The target was a bacterial lipoyl-binding domain-containing protein: MPNTVIKMPQLGESVAEGTIGRWLKKPGDRVERDEPLVEIQTDKVNAEVPSPVAGILQQILLPEGTTASVKTDMAIIGDESPDAASPPSASDAPGAQGPEGTTSQRTPLRRRR

The starting binder was an antibody Fv: VH: QVQLQQSGAELVKPGASVKLSCKASGYSFTLGKFYWVKQRPGQGLEWIGEINPLNGKTNFNEKFKSKATLTVDKSSSTAYMQLSSLTSEDSAVYYCTRVVNGWYWGQGTLVTVSA VL: DIQMTQSPASLSVSVGETVTITCRASENIYMMLAWYQQKQGKSPQLLVYAANRLKDGVPSRFSGSGSGTQYSLKINSLQSEDFGSYYCQHYWESPWTFGGGTKLEIK

In silico complex, binder last:
């Protein structure tokens, strides 16, 4: 039942931050383990970040175009559709805004794309 | 200490163009999009568009697509918005914003279009 | 384009009262919603992002809620420094439209 928080990965030894280039899934989508969730951009490379678990993408915390530090929260994956149940996750993250320490996940994902 | 410093107020004539600047500091210039927002006096906020400073790619609110041109200059860490064919409806405060380890807004640039 | 309908357009209330401002989106915005406060002569400042997450440093008397197409900002125990204008903004699909704003006046 616990939600899995997806965090900004470290994409290189000296890379301390990444930019959300594009979300590959939208809230409500089912994802499989190792399925790509999001494209991260740095000065050097683009990389796709896979889901570590199967589940439903419940919430995106960082919008596309957002830059955040490594370990900043980007998305929440759980067992329940966000439309099908009250979101218990409304209280499960610290009140920090962006990546000043802890960031929350929210990004535009074009529904038709 | 991310900062967005915008250029000073502009008084311009109808039909002219103006180029507004937004100098970024305190964070990597090429990581994170710049956004531009319009606010007419006593009115709400309108999203104009965005630019990715890494590759110069833009996306616009259709209302502003023929009015605004967005560019960046990596060497000066500055984002620009040019407004063309100015009319009195373009008189407003214009903000630049970024979401880079937080949500940051410039102080705004007042543009006044007056004959 | 996604339209944001914000209400009320203005409020006149006393210190210590509780205020609720609402935004309705014309389609699902998946909690991709921010609330801003704007003081006269200043740029907007973020209060809430992701519909219900408080920006660090914002007093806990502010809270956001909602999902789907219906969202609210609540201010408990209003303080004199809370007067100003409040805006919602979605950031789901471009363009990232704003609500029409709510001017909050303190009696």
């Amino acid at each position: 039942m616990p939600n899995t928080v997806i965090k900004m990965p470290q994409l290189g030894e000296s890379v301390a931050e990444g930019t959300i280039g594009r979300w590959l899934k939208k809230p409500g989508d089912r994802v499989e383990r190792d399925e790509p969730l999001v494209e991260i951009q740095t000065d050097k490379v683009n990389a796709e970040v896979p889901s570590p678990v199967a589940g439903i993408l419940q919430q995106i915390l960082l919008p596309e175009g957002t830059t955040a530090s490594v370990k900043t929260d980007m998305a929440i994956i759980g067992d329940e559709s966000p439309d099908a149940a009250s979101p218990p996750s409304a209280s499960d993250a610290p009140g920090a805004q962006g990546p000043e320490g802890t960031t929350s996940q929210r990004t535009p994902l074009r529904r038709r794309r | 200490q991310v900062q967005l410093q915008q250029s000073g107020a502009e008084l311009v004539k109808p039909g002219a163009s103006v180029k507004l600047s937004c100098k970024a500091s305190g964070y990597s210039f090429t990581l994170g999009k710049f956004y531009w927002v319009k606010q007419r006096p006593g009115q709400g906020l309108e999203w104009i568009g965005e630019i990715n400073p890494l590759n110069g790619k833009t996306n616009f609110n259709e209302k502003f697509k023929s009015k605004a041109t967005l560019t960046v200059d990596k060497s000066s860490s500055t984002a620009y918005m040019q407004l063309s064919s100015l009319t009195s409806e373009d008189s407003a405060v214009y903000y630049c914003t970024r979401v880079v380890n937080g949500w940051y807004w410039g102080q705004g640039t007042l543009v006044t279009v007056s004959a | 384009d996604i339209q944001m309908t914000q209400s009320p357009a203005s409020l006149s209330v006393s210190v210590g009262e509780t205020v609720t401002i609402t935004c309705r989106a014309s389609e699902n915005i998946y909690m991709m919603l921010a609330w801003y406060q704007q003081k006269q002569g200043k740029s907007p400042q973020l209060l809430v992002y992701a519909a219900n997450r408080l920006k660090d440093g914002v007093p806990s008397r502010f809270s956001g809620s909602g999902s789907g197409t219906q969202y609210s900002l609540k201010i408990n125990s209003l303080q004199s420094e809370d007067f100003g204008s409040y805006y919602c903004q979605h950031y789901w699909e471009s363009p990232w439209t704003f609500g029409g704003g709510t001017k909050l006046e303190i009696k």

Binder residues carry H: (heavy) or L: (light), target residues have no prefix, and numbering is sequential along each chain. Initially, the heavy chain hydrogen-bonded along the Gly65–Ser69 strand, while the light chain covered Pro27, Ile60, Leu61 and Pro63. All structures and binding effects here were computed, not measured.

The first mutant was H:Gly32Ile + L:Asp56Asn. The glycine backbone had hydrogen-bonded to Thr67, and the aspartate had grazed Gly95–Gln97. When the pair was modeled, the complex was greatly destabilized relative to the start. No reliable pose emerged; isoleucine may have been too large to fit beside the strand.

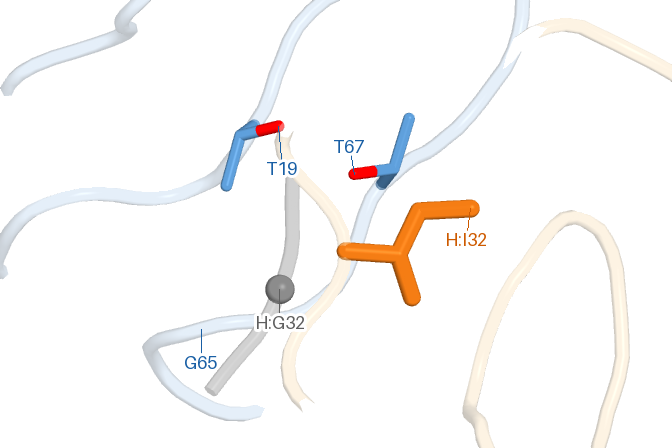
H:Gly32Ile near Thr19, Gly65 and Thr67, with the old residue gray, the new orange and the target blue. Each close-up shows one of several predicted models, with close polar atoms joined by dashes; the text goes by what most predictions agree on, which may be fewer bonds.

H:Asn52Gln + L:Tyr49Thr replaced residues that had brushed Gln41 and rested against Ser104, respectively. The predicted verdict was neutral for binding. Neither new residue held a contact, and L:Trp92 left Lys26 as the pose shifted, suggesting that these contacts mattered little.

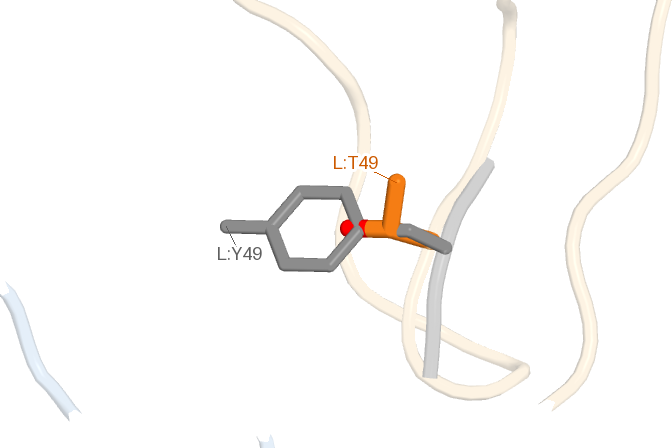
L:Tyr49Thr, with the earlier binder superposed on the new pose and no target residue in range.

H:Gly32Ser + L:Ala50Tyr altered the glycine bonded to Thr67 and an alanine lying against Leu61. This mutant was predicted to bind far more weakly than the current lead, still the starting design. It could not be placed confidently. Tyrosine plausibly crowded Leu61, although it was not tested alone.

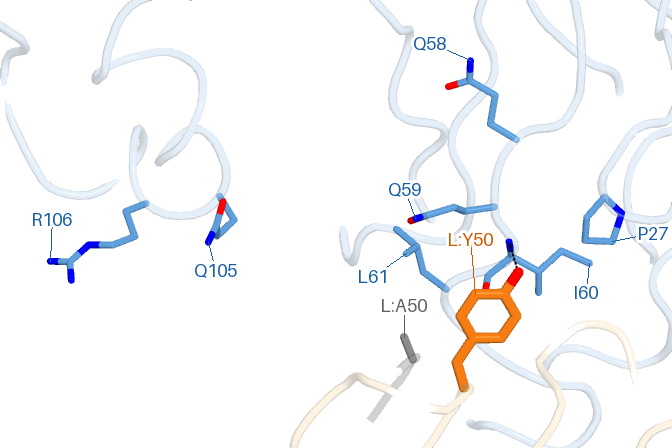
L:Ala50Tyr with Pro27 and Gln58–Leu61.

In L:Met31Trp + L:Trp92Asp, the original methionine had grazed Gln59 and the original tryptophan had covered Lys26 and Pro27. Once both replacements were introduced, the computed interaction persisted at similar strength. In a different pose, L:Trp31 met Gln59 and Ser86–Pro88 while L:Asp92 had no lasting partner, so gain and loss may have canceled.

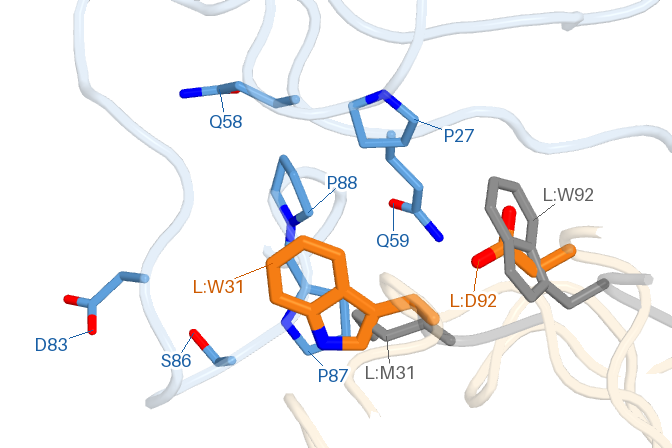
L:Met31Trp + L:Trp92Asp with Pro27, Gln59 and Ser86–Pro88.

H:Gly32His + H:Asn101Met changed residues whose backbones had bonded to Thr67; the asparagine had also hydrogen-bonded to Ser69. Predicted binding was much weaker than in the current lead. No trustworthy pose resulted, but crowding by histidine or loss of the polar asparagine could have been responsible.

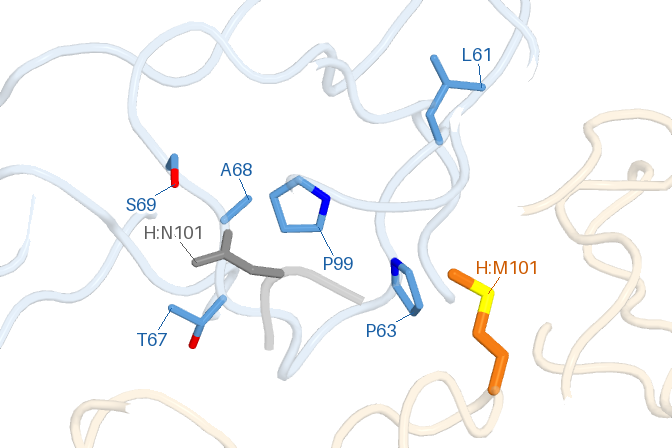
H:Asn101Met, superposed on the earlier pose, with Pro63 and Thr67–Ser69.

L:Asn52Arg replaced a CDR-L2 residue in marginal contact with Gln59. When it was modeled, the complex was stabilized, and this mutant became the current lead. The binder adopted a different pose, but the arginine made no persistent contact that would explain the gain.

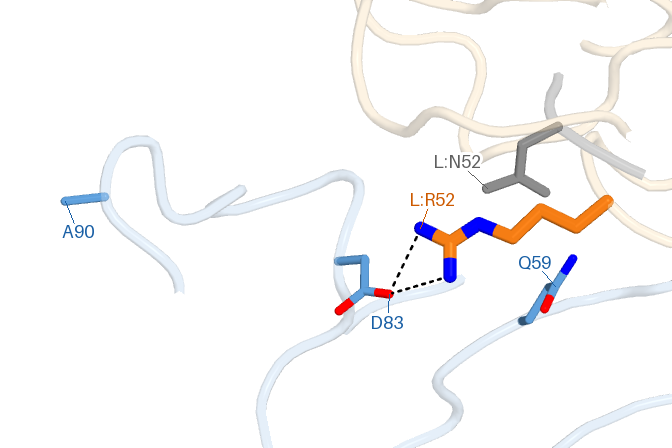
L:Asn52Arg with Gln59, Asp83 and Ala90.

H:Gly32Ser + H:Val100Tyr changed CDR-H1 and CDR-H3 residues that had both contacted Thr67. The computed verdict was stabilizing for binding, and both replacements were carried forward. Serine kept the backbone hydrogen bond and nestled against Thr67, while tyrosine lay across Thr67 and Glu17, hydrogen-bonding to the latter. As the pose shifted, H:Leu31 reached Thr19 and L:Tyr91 bonded to the Leu61 backbone, although other CDR-H1 contacts with Glu17, Asp43 and Thr67 were lost. Fuller packing around Thr67 may have helped, but neither replacement could be credited separately.

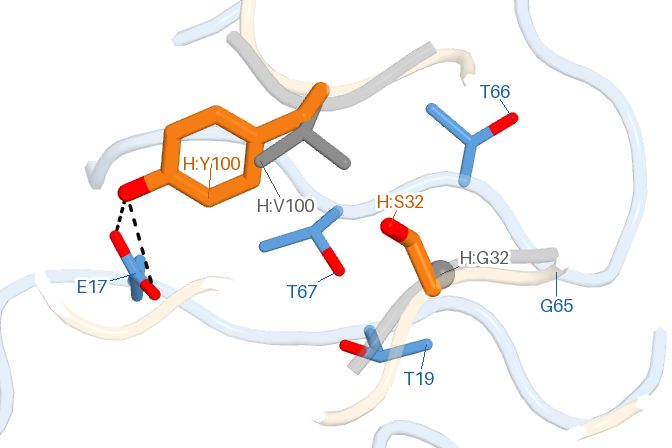
H:Gly32Ser + H:Val100Tyr with Glu17, Thr19 and Gly65–Thr67.

H:Ser32Lys + L:Tyr30Ile removed that serine from Thr67 and a CDR-L1 ring from Pro27. This mutant was a far weaker predicted binder than the current lead. Its pose was uncertain. Lysine, like isoleucine and histidine before it, may have overfilled position H:32, though losing the ring could also have contributed.

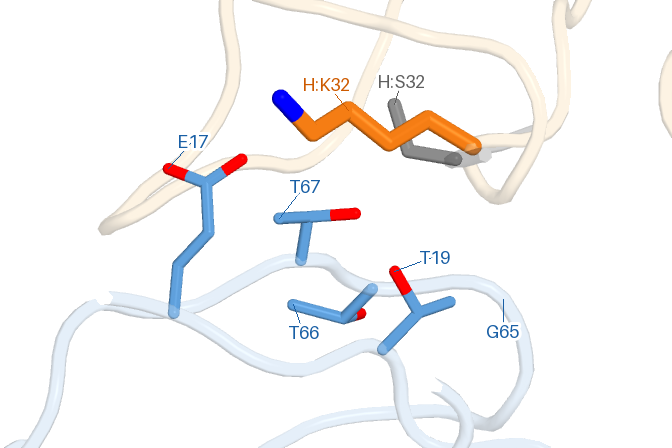
H:Ser32Lys, superposed on the earlier pose, with Glu17, Thr19 and Gly65–Thr67.

L:Arg52Met exchanged an arginine that had no regular target partner. Once it was introduced, the modeled interaction remained essentially unaltered. Methionine likewise held no contact, suggesting that the earlier gain had not depended on positive charge.

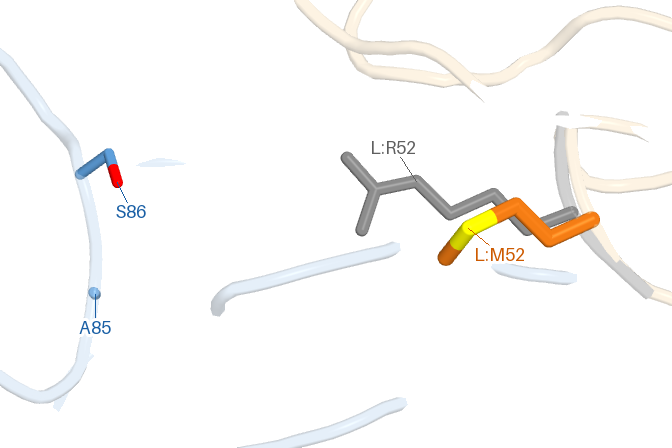
L:Arg52Met with Ala85 and Ser86.

H:Val99Trp enlarged a CDR-H3 residue that had rested on Thr66 and paired backbone to backbone with Thr67. In this mutant, predicted binding was weaker than in the current lead. Tryptophan contacted Leu62, Pro63 and Thr66, but the backbone bond disappeared. In the shifted pose, H:Trp103 left Leu62, H:Tyr100 stopped packing against Glu17 and L:Tyr91 lost its Leu61 bond. New hydrogen bonds to Gly65 and Thr72 apparently did not offset the disruption caused by the bulky ring.

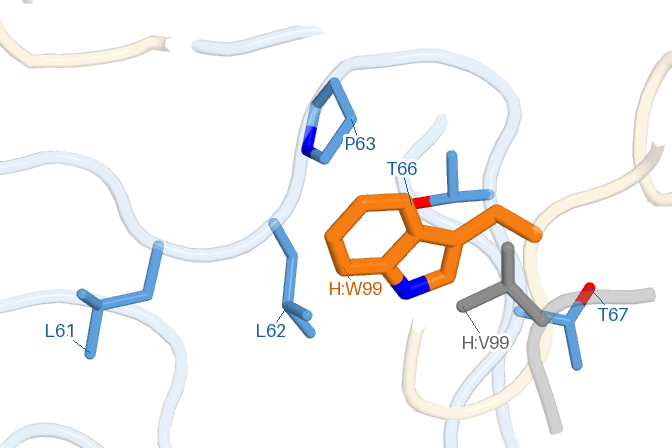
H:Val99Trp with Leu61–Pro63, Thr66 and Thr67.

H:Leu54Ile + L:Arg52Lys replaced a leucine that had skimmed Gln41 and the unengaged arginine. When the pair was modeled, the stability of the complex was largely unaffected. The pose moved and H:Ser32 lost its Thr67 backbone bond, but both conservative replacements stayed peripheral, probably explaining the tolerance.

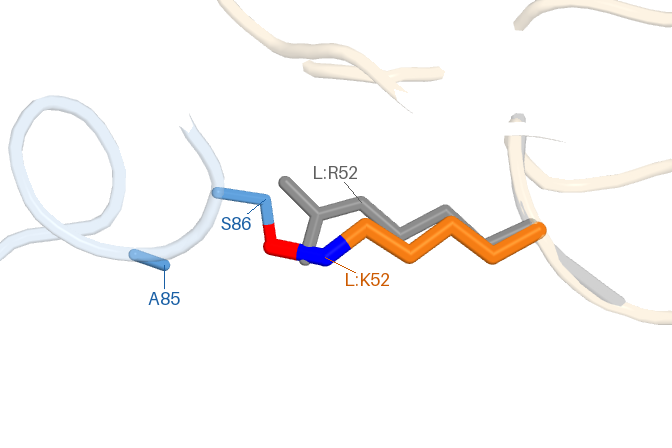
L:Arg52Lys with Ala85 and Ser86, the earlier binder superposed on the new pose.

In H:Phe29Arg + L:Tyr91Ile, the phenylalanine had lacked a stable contact, whereas the CDR-L3 tyrosine had touched Pro63 and bonded to the Leu61 backbone. The predicted verdict was stabilizing, making this mutant the current lead. The pose shifted, isoleucine kept only the Pro63 packing, and arginine found no consistent partner. These contacts did not account for the improvement.

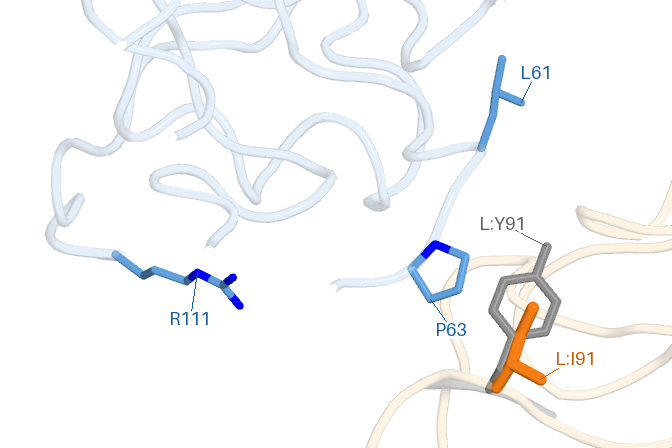
L:Tyr91Ile with Leu61, Pro63 and Arg111.

H:Ser28Asp + H:Tyr100Asn changed a serine without lasting contacts and the tyrosine spanning Glu17 and Thr67. The mutant was little different from the current lead in predicted binding. Asparagine retained only Thr67, and aspartate brought a like charge near Glu17. The pose shifted, bringing H:Thr30 onto Thr67 and taking H:Trp103 off Pro63. The Glu17 hydrogen bond thus appeared dispensable.

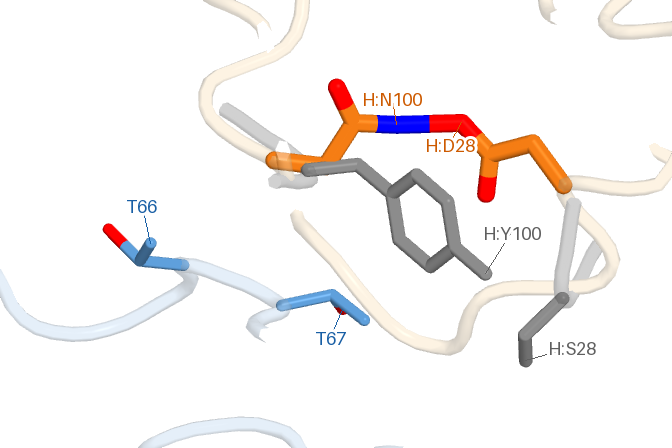
H:Ser28Asp + H:Tyr100Asn with Thr66 and Thr67, the earlier binder superposed on the new pose.

H:Trp103Val + L:Trp92Phe replaced a CDR-H3 tryptophan on Leu62 and Pro63 and a CDR-L3 tryptophan on Pro27. Once both were introduced, the computed interaction weakened. Neither smaller residue maintained contact in the resulting, different pose. Because L:Trp92 had been replaced earlier without net cost, losing H:Trp103 was the likelier, though unproven, cause.

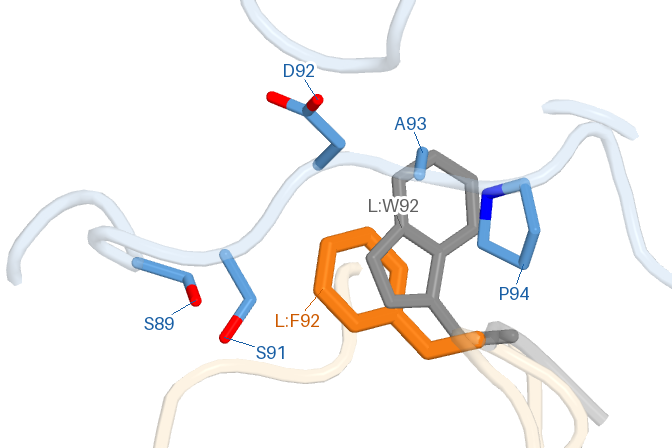
L:Trp92Phe with Ser89 and Ser91–Pro94, the earlier binder superposed on the new pose.

H:Thr30Val altered a CDR-H1 residue that by then had no persistent contact. Predicted binding was about as strong as in the current lead. Despite a shift in pose, the similarly sized valine also remained unengaged, suggesting that the hydroxyl was unnecessary.

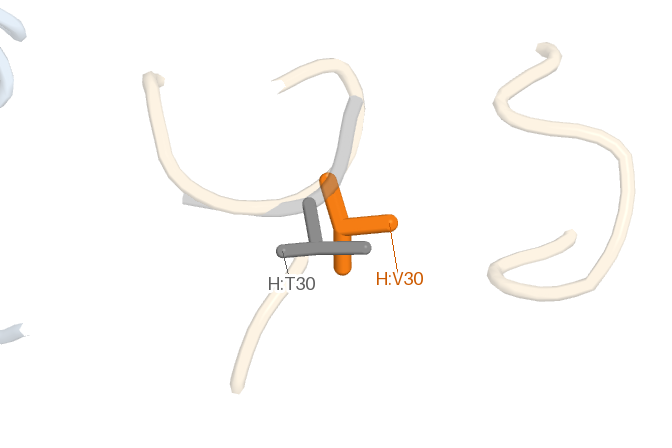
H:Thr30Val, with the earlier binder superposed on the new pose and no target residue in range.

The best design, predicted to bind far better than the start, carried H:Phe29Arg + H:Gly32Ser + H:Val100Tyr + L:Asn52Arg + L:Tyr91Ile: VH: QVQLQQSGAELVKPGASVKLSCKASGYSRTLSKFYWVKQRPGQGLEWIGEINPLNGKTNFNEKFKSKATLTVDKSSSTAYMQLSSLTSEDSAVYYCTRVYNGWYWGQGTLVTVSA VL: DIQMTQSPASLSVSVGETVTITCRASENIYMMLAWYQQKQGKSPQLLVYAARRLKDGVPSRFSGSGSGTQYSLKINSLQSEDFGSYYCQHIWESPWTFGGGTKLEIK

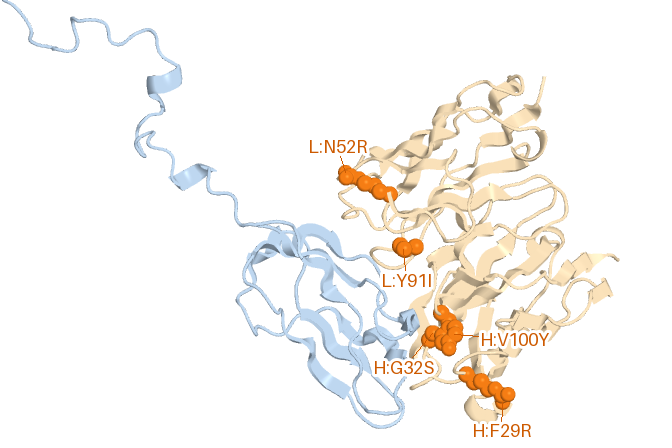
The final complex, with the target pale blue, the binder pale orange and the replaced side chains as orange spheres.

Overall, the predictions favored backbone pairing with the target strand: H:Lys33 with Gly65, and H:Val99 and H:Asn101 with Thr67. The preferred side chains were compact at H:99, polar at H:101 for bonding to Ser69, and small at H:32. Tyrosine at H:100 covered Thr67 and Glu17, although asparagine was tolerated in a paired mutant.

Beside the strand, the favored design supplied hydrophobic cover. H:Trp103, L:Met32, L:Ile91 and L:Trp96 surrounded Pro63, the rings of L:Tyr30 and L:Trp92 met Pro27, and the small L:Ala50 lay against Leu61, with L:Arg53 forming a salt bridge to Asp73. The models argued against tryptophan at H:99 and, on the evidence of paired replacements only, against bulk at H:32 or L:50 and a small residue at H:103. Peripheral replacements were mostly neutral, although L:52 showed that a position without a persistent contact could still improve predicted binding.